Interviewer: The target is a HigA2-like helix-turn-helix domain-containing protein from Pseudomonadaceae, with this sequence: MGMIEASSGNLYADLGHTDADTMQAKAQTVVAIHQAIEDQQLSLDSAARLTGISRDELLAILSGQFRDHTLSALGRMQMEIHQCTKK

The starting design is an 85-residue minibinder: SKKLEKLLKKLRKEAEKADKKGEKISFEFLKEMAKEIIEAAKNSEKDKKRFVEFSIELAKSIKNRELKQQLILFFVAVQMMLANH

Predicted structure:
Amino acid sequence: MGMIEASSGNLYADLGHTDADTMQAKAQTVVAIHQAIEDQQLSLDSAARLTGISRDELLAILSGQFRDHTLSALGRMQMEIHQCTKK
Amino acid sequence: SKKLEKLLKKLRKEAEKADKKGEKISFEFLKEMAKEIIEAAKNSEKDKKRFVEFSIELAKSIKNRELKQQLILFFVAVQMMLANH
Repeated sequence: MGMIEASSGNLYADLGHTDADTMQAKAQTVVAIHQAIEDQQLSLDSAARLTGISRDELLAILSGQFRDHTLSALGRMQMEIHQCTKK
Repeated sequence: SKKLEKLLKKLRKEAEKADKKGEKISFEFLKEMAKEIIEAAKNSEKDKKRFVEFSIELAKSIKNRELKQQLILFFVAVQMMLANH
């Protein structure tokens, strides 16, 4: 009864993208990466160092260019930034 | 472009209203905005860059955590679609 909008809130599906459920899951992980960077007050350079990728690659991911990254790789990036916790 | 700026102003207004109420924006509003923004910006690299800059500034200004997440999700989807044009 409480099935509301998990699938219907998928812009990738509505805009005709193939593999829409996978892209949505990746996008949600990228959102979590955005939030982790902000929560830790990290610069883009610091976040890139924590995740082991270049600044340009991180910026591309944060700007929607994450299709070629696996969901597990994006999740590892999230965890690496999250582990850098400040009080 | 004037069409893009009008769309961005409409989105900002709706986002700020939702933020003030502590609510999220309706998916139908965001779906329609996505279609219109893509159409307005798809043929201009200047407009694509403008949208990226706007996205960063708007997301940064939103205080409600769930709304901010909703908007970032929206922005990365639209940015990905624009990059494919």

Where do they meet?

Designer: The binder's fourth helix lies across a largely nonpolar target surface that includes Tyr12, Ala27, Val31 and Phe66, with acidic Glu38 and Asp39 at one edge. Its second helix meets the target's Gly9, Leu11, Asp14 and Leu15. All structures and binding effects here are predictions from modelled interfaces, not measurements.

Interviewer: The first round is R65H+Q69H+L73T. Binder Arg65 forms a salt bridge with target Asp39, Gln69 touches target Val31 and Gln35, and Leu73 covers target Ala27, Gln28 and Val31. What happens?

Designer: Predicted binding is far weaker, and no reliable arrangement of the complex emerges. Giving up both a charge pair and a nonpolar contact may be responsible.

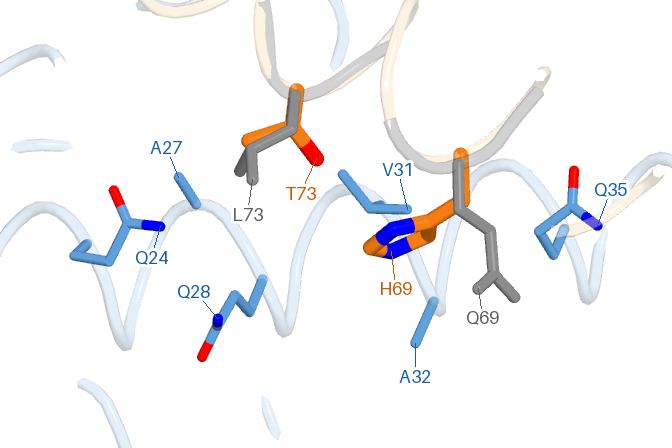
L73T and Q69H, overlaid on the earlier pose near target Ala27, Val31 and Gln35, with old side chains gray, new ones orange and target residues blue. Here and below, any dashes link polar atoms that lie close in one sampled model; only those that persist from model to model count as bonds in the text.

Interviewer: What about R65Y+L73Y+A77M? Besides the Asp39 bridge and Leu73's patch, this involves binder Ala77, which sits against target Leu11 and Tyr12.

Designer: It is a poorer predicted binder, and it docks differently. Tyr65 hydrogen-bonds to target Arg67, Tyr73 to target His34, and Met77 moves to target Val31. The added bulk may not fit the original arrangement.

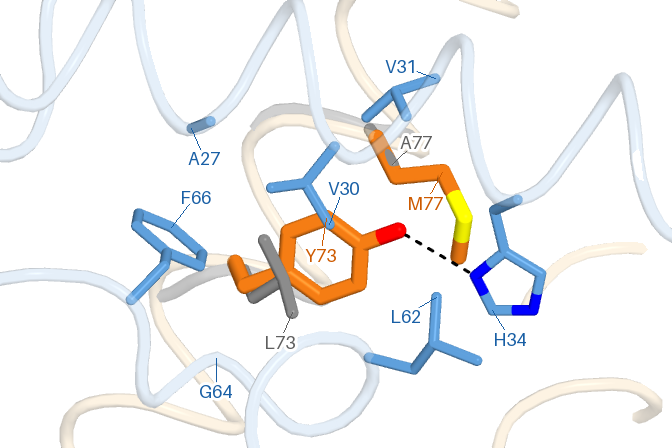
L73Y and A77M near target Val31, His34 and Phe66, with the old binder overlaid on the new pose.

Interviewer: K68Q comes alone. Binder Lys68 lies against target Glu38 and forms a salt bridge with it.

Designer: The modelled interaction gets weaker. Gln68 and its neighbor Gln69 hydrogen-bond to target Gln35, but these neutral bonds apparently cannot replace the charge pair.

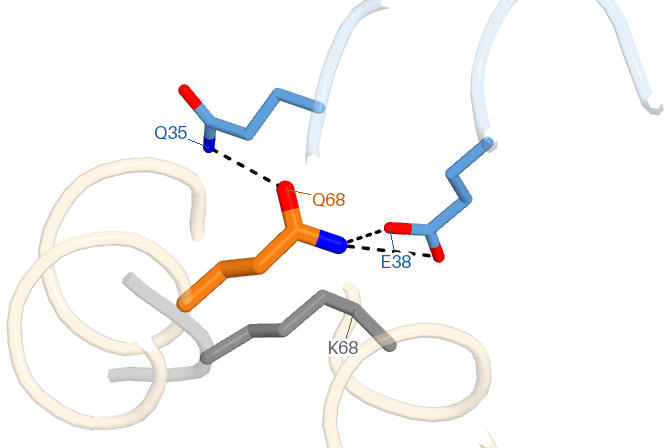
K68Q with target Gln35 and Glu38.

Interviewer: Next is F27Y+V76A+M80F. Binder Phe27 touches target Gly9, Leu11 and Asp14; Val76 touches target Phe66; and Met80 meets target Tyr12, His17, Met23 and Gly64.

Designer: Predicted affinity falls sharply. Tyr27 adds a hydrogen bond to target Asp14 and Phe80 reaches target Arg67, but the Asp39 bridge disappears. Alanine may underfill the space at 76, though no substitution is isolated.

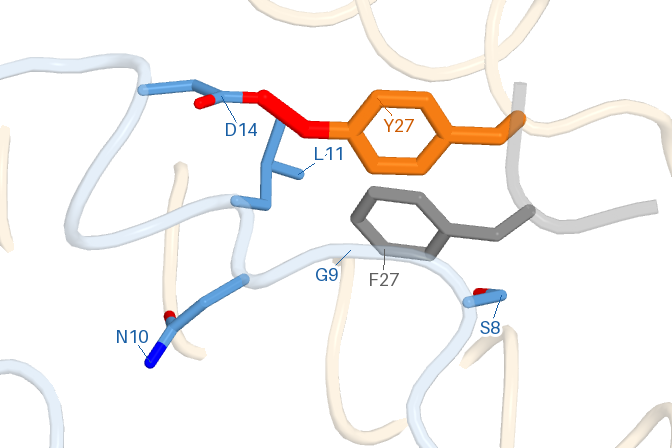
F27Y with target Gly9, Leu11 and Asp14.

Interviewer: And L73V+F74V+Q79N? Binder Leu73 spans target Ala27, Gln28 and Val31, Phe74 rests on target Leu11, and Gln79 on target Ser63.

Designer: This is a much poorer predicted binder. Val73 keeps only target Val31, and Val74 hardly reaches target Leu11. Asn79 bonds to the target's Ser63 backbone, which probably cannot offset the lost nonpolar coverage.

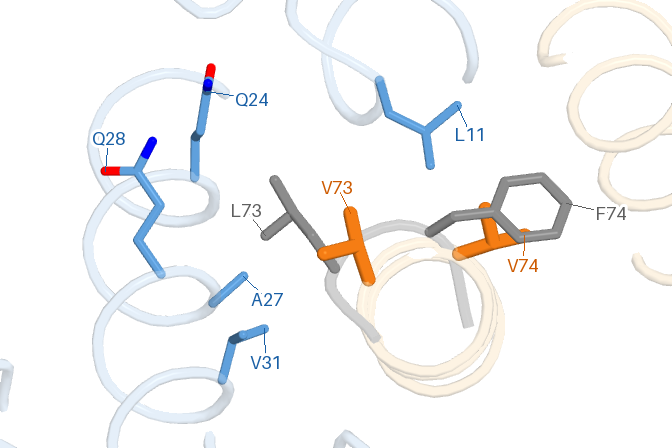
L73V and F74V with target Leu11, Ala27 and Val31.

Interviewer: K68R+F74W+A77V changes the binder's partner for target Glu38, along with Phe74 and Ala77, both beside target Leu11.

Designer: Predicted binding is much weaker, with the placement left uncertain. Arginine preserves the charge, so crowding around target Leu11 is a plausible cause.

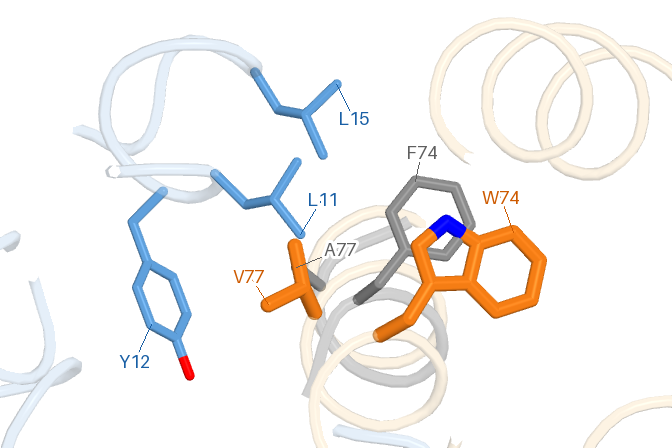
A77V and F74W with target Leu11, Tyr12 and Leu15.

Interviewer: How does K68N+Q69I+N84Y fare? Binder Lys68 pairs with target Glu38, Gln69 meets target Val31 and Gln35, and Asn84 only grazes target Arg67.

Designer: It is expected to reduce affinity greatly. Tyr84 settles against target Gln65 and Arg67, but Asn68 has no lasting partner and Ile69 retains only target Gln35. Losing the Glu38 bridge again probably contributes.

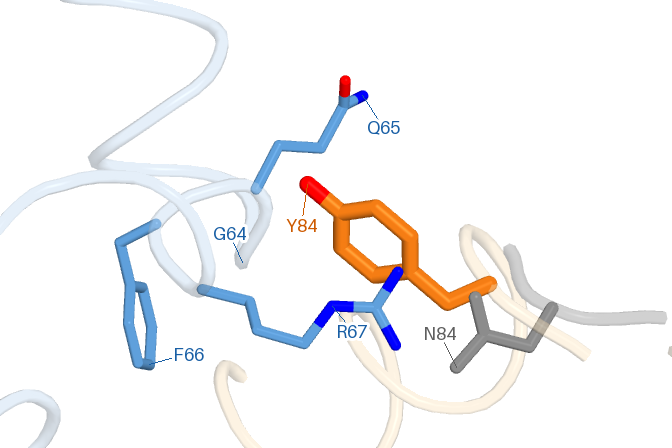
N84Y with target Gln65 and Arg67.

Interviewer: Then K35Y+Q69H+L73F. Binder Lys35 touches target Leu15, while Gln69 and Leu73 flank target Val31.

Designer: The modelled interaction gets far weaker. These rings may be hard to accommodate together, but there is no trustworthy structure to settle that.

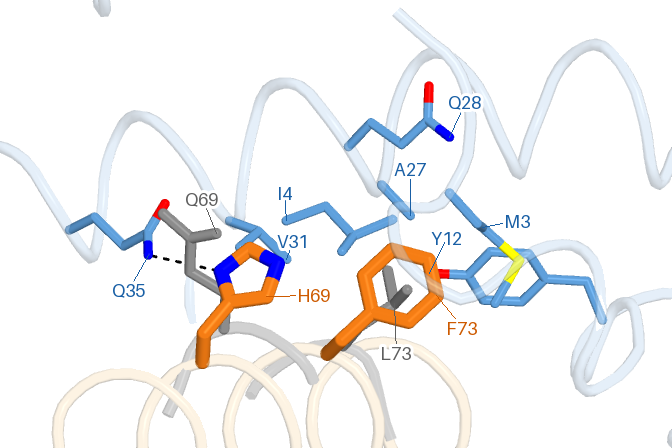
L73F and Q69H with target Ala27, Val31 and Gln35.

Interviewer: What does A77P do, at the binder alanine facing target Leu11 and Tyr12?

Designer: Predicted affinity drops steeply, and the binder finds no clear position. Proline lacks the backbone hydrogen needed for helical bonding, so it likely distorts the main binding helix.

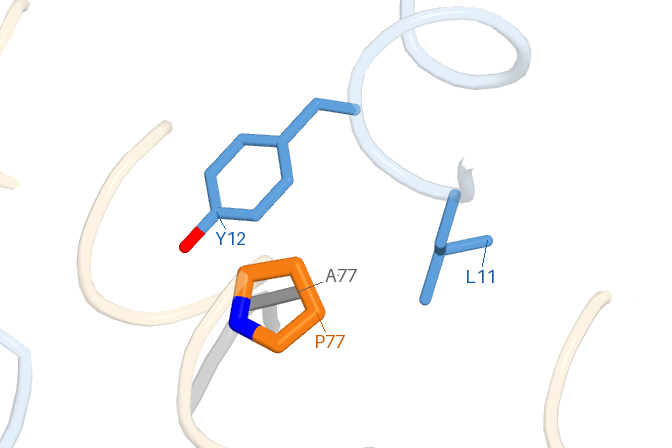
A77P with target Leu11 and Tyr12.

Interviewer: Now M81F. Binder Met81 lies against target Tyr12, Leu15 and His17.

Designer: Predicted binding is stronger, so this replaces the starting design as the current lead. Phe81 keeps target Tyr12 and Leu15, though not His17, and binder Ile38 now reaches target Leu15. A rigid ring may fit this nonpolar patch better than flexible methionine.

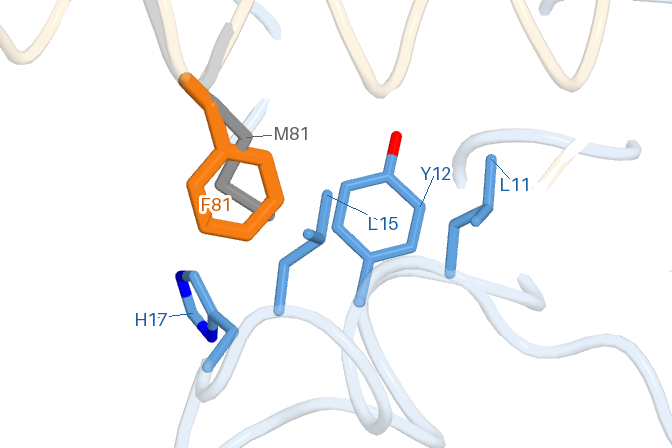
M81F with target Tyr12, Leu15 and His17.

Interviewer: On that background comes F27W+L73P+V76F. Binder Phe27 meets target Gly9, Leu11 and Asp14, Leu73 covers the patch around target Ala27, and Val76 touches target Gly64 and Phe66.

Designer: The result is a far poorer predicted binder. Phe76 extends to target Ala27 and Val30, but Trp27 leaves target Asp14 and Pro73 holds only target Val31. Proline within the helix is again a suspect.

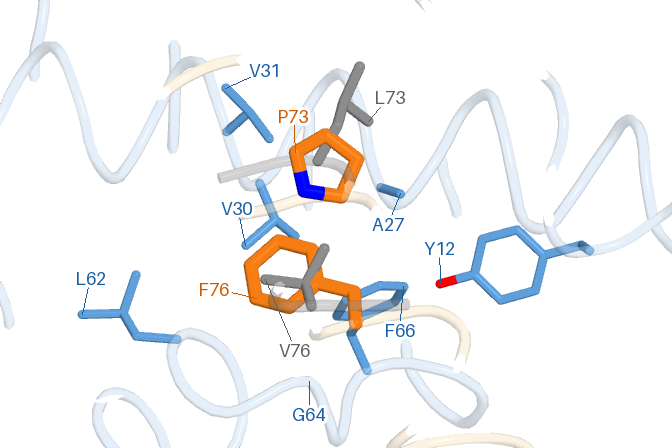
V76F and L73P with target Ala27, Val30, Val31 and Phe66.

Interviewer: What of E14K+F27Y+Q69K? Binder Glu14 has no regular target partner, Phe27 sits by target Gly9, Leu11 and Asp14, and Gln69 by target Val31 and Gln35.

Designer: Predicted affinity rises, and all three enter the current lead. Tyr27 hydrogen-bonds to target Asp14 and the backbone of target Asn10 and Leu11. Lys69 keeps glutamine's contacts, while Lys14 stays off the interface. Tyrosine's hydroxyl is an attractive explanation, but F27Y also featured in a losing combination, and the added positive charge could matter.

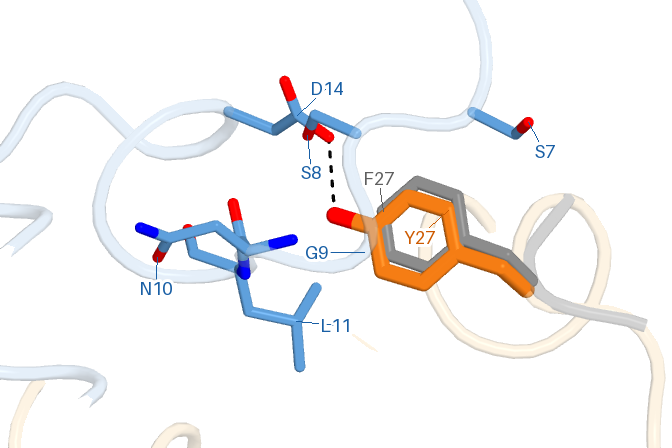
F27Y with target Asn10, Leu11 and Asp14.

Interviewer: Consider E28A+V76G+A77I. Binder Glu28 brushes target Ala6 and Ser7, Val76 meets target Gly64 and Phe66, and Ala77 meets target Leu11 and Tyr12.

Designer: Predicted binding is far weaker. Ile77 reaches target Leu15, but the binder shifts and loses the Asp39 bridge. Glycine removes a side chain and tends to loosen helices, while isoleucine may crowd its site.

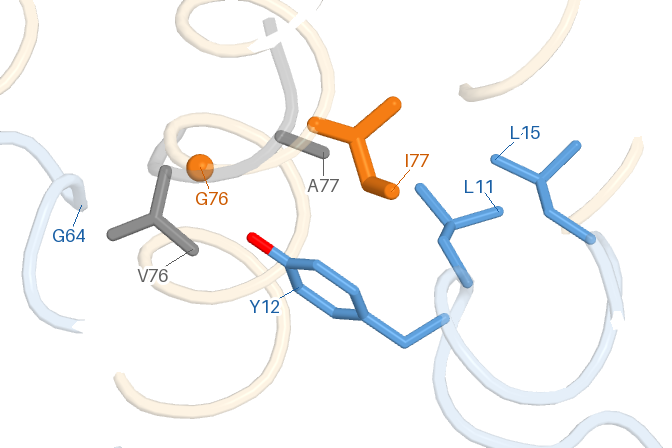
V76G and A77I near target Leu11, Tyr12 and Leu15, with the old binder overlaid on the new pose.

Interviewer: And K69Q+L73F+F81M? Binder Lys69 touches target Val31 and Gln35, Leu73 target Ala27, Gln28 and Val31, and Phe81 target Tyr12 and Leu15.

Designer: The modelled interaction gets much weaker. Phe73 adds target Gln24 and Met81 regains target His17, while binder Phe74 loses target Leu11. Undoing M81F probably costs something, but the contacts don't explain so large a drop.

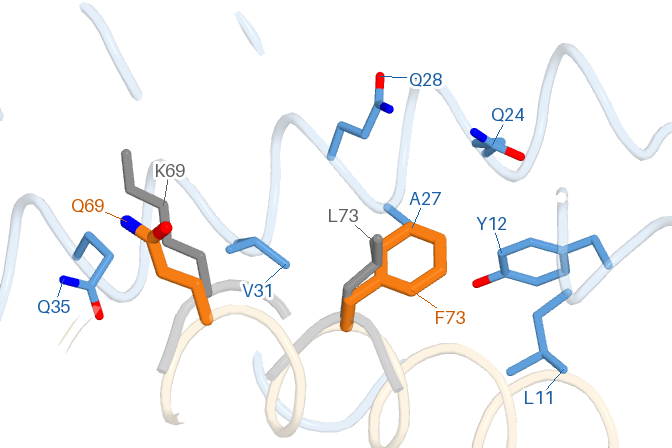
L73F and K69Q with target Gln24, Ala27, Val31 and Gln35.

Interviewer: Next, Y27F+L73K+Q79N. Binder Tyr27 bonds to target Asn10, Leu11 and Asp14, Leu73 covers target Ala27, Gln28 and Val31, and Gln79 touches target Ser63.

Designer: These are expected to reduce affinity substantially. Phe27 retains only target Gly9, and Lys73 merely skims target Gln28 and Val31. Asn79's bond to the target's Ser63 backbone seems small compensation for losing the hydroxyl and putting charge on a nonpolar patch.

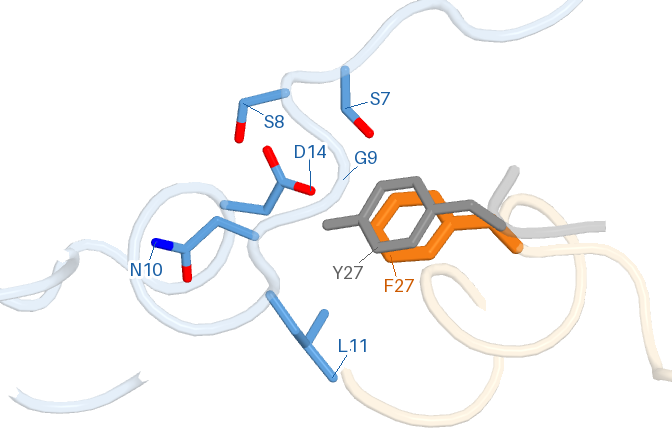
Y27F with target Gly9, Asn10, Leu11 and Asp14.

Interviewer: What about K2S+V76L+M80F? Binder Lys2 makes no sustained target contact, Val76 touches target Gly64 and Phe66, and Met80 now touches target Tyr12 and His17.

Designer: This is a better predicted binder and becomes the current lead. Leu76 adds target Ala27, Val30 and Ser63, Phe80 adds target Met23 and Arg67, and Ser2 remains away from the target. Fuller packing likely helps, though the credit cannot be divided. M80F fared badly in the earlier combination with V76A, so its value may depend on its neighbors.

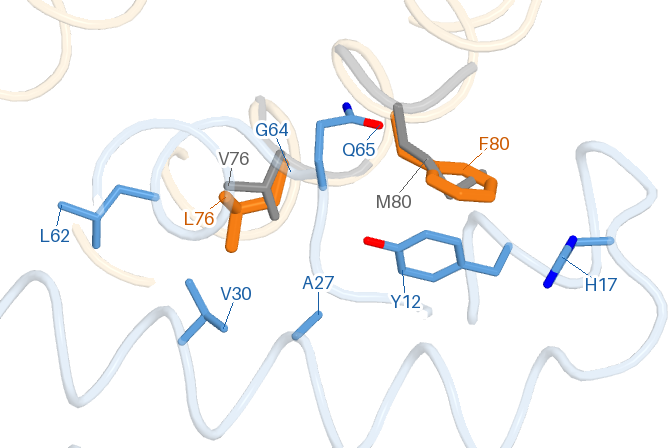
V76L and M80F with target Tyr12, His17, Ala27 and Val30.

Interviewer: Then L73F+L76I+F80M. Binder Leu73 and Leu76 share target Ala27, with Leu76 extending to target Ser63 and Gly64, while Phe80 spans target Tyr12, His17, Met23 and Arg67.

Designer: Predicted affinity falls. Phe73 gains target Tyr12 and Gln24 but loses Gln28. Ile76 gives up target Ser63 and Gly64, and Met80 gives up target Met23 and Arg67. Shape seems to matter, since isoleucine is the same size as leucine yet covers less here.

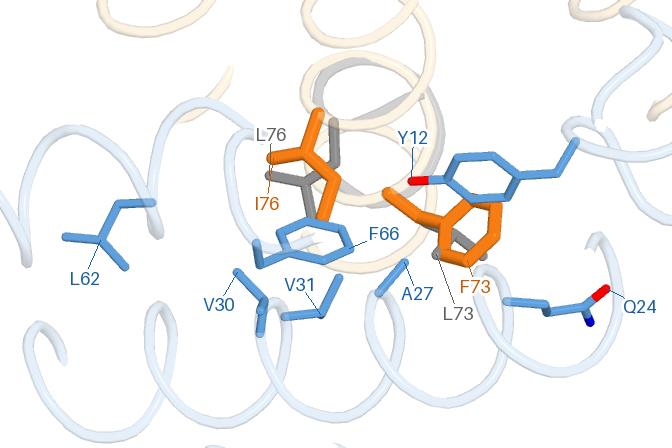
L76I and L73F with target Tyr12, Ala27, Val30 and Phe66.

Interviewer: How about K31A+L73E+A77Y? Binder Lys31 lies along target Leu11 and Asp14, Leu73 on target Ala27, Gln28 and Val31, and Ala77 against target Leu11 and Tyr12.

Designer: Predicted binding is much weaker. The binder is displaced, with Glu73 pairing with target Arg67, Tyr77 bonding to target His34 and Ala31 meeting target Leu62. Binder Tyr27 loses its bonds to the target backbone. Charge at 73 and bulk at 77 probably suit the original arrangement poorly.

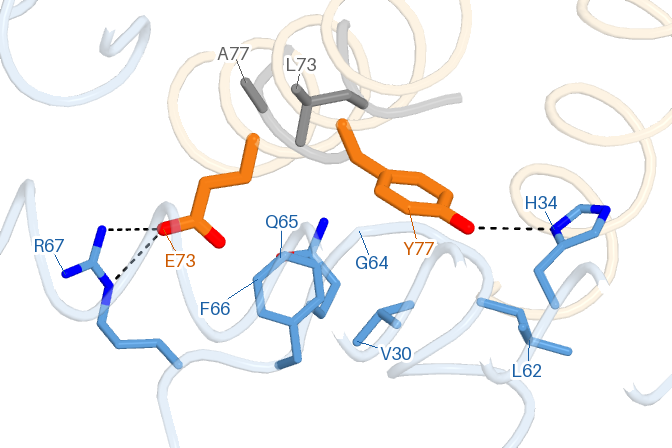
A77Y and L73E with target His34, Phe66 and Arg67.

Interviewer: Which design comes out best overall?

Designer: The one carrying K2S+E14K+F27Y+Q69K+V76L+M80F+M81F. Its interface is confidently modelled, and its predicted binding is far stronger than the starting design's. Its sequence is: SSKLEKLLKKLRKKAEKADKKGEKISYEFLKEMAKEIIEAAKNSEKDKKRFVEFSIELAKSIKNRELKKQLILFFLAVQFFLANH

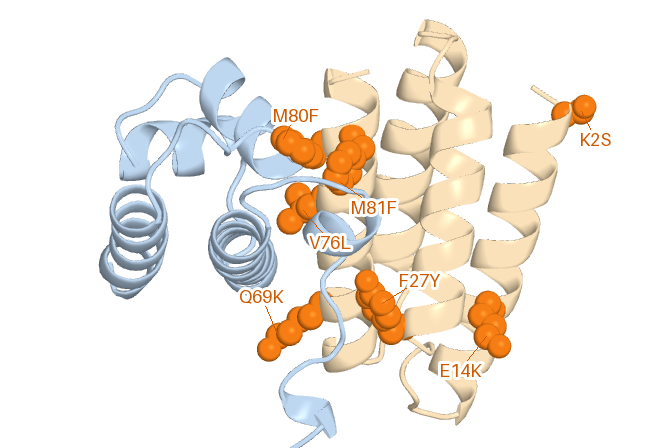
The final complex, with the target pale blue, the binder pale orange and side chains that differ from the start as orange spheres.

Interviewer: So what does this target want from a binder?

Designer: The predictions favor an intact fourth helix with a well-fitted nonpolar face. On the binder, that means Ile72 and Leu73 around target Val31, Leu76 reaching target Val30 and Phe66, a small Ala77 against target Leu11 and Tyr12, and aromatic Phe80 and Phe81 around target Tyr12 and His17.

At the edges, they favor positive Arg65 and Lys68 opposite target Asp39 and Glu38, and Tyr27 bonding to target Asp14 and the nearby backbone. Only Phe81 and Lys68, along with alanine over proline at 77, are supported by single substitutions; the rest is inferred from combinations.

They disfavor proline in the binding helix, a neutral residue at 68, shrinking 76 and enlarging 77. Every combination that replaces Leu73 is also a poorer predicted binder, whether the replacement is smaller, aromatic or charged.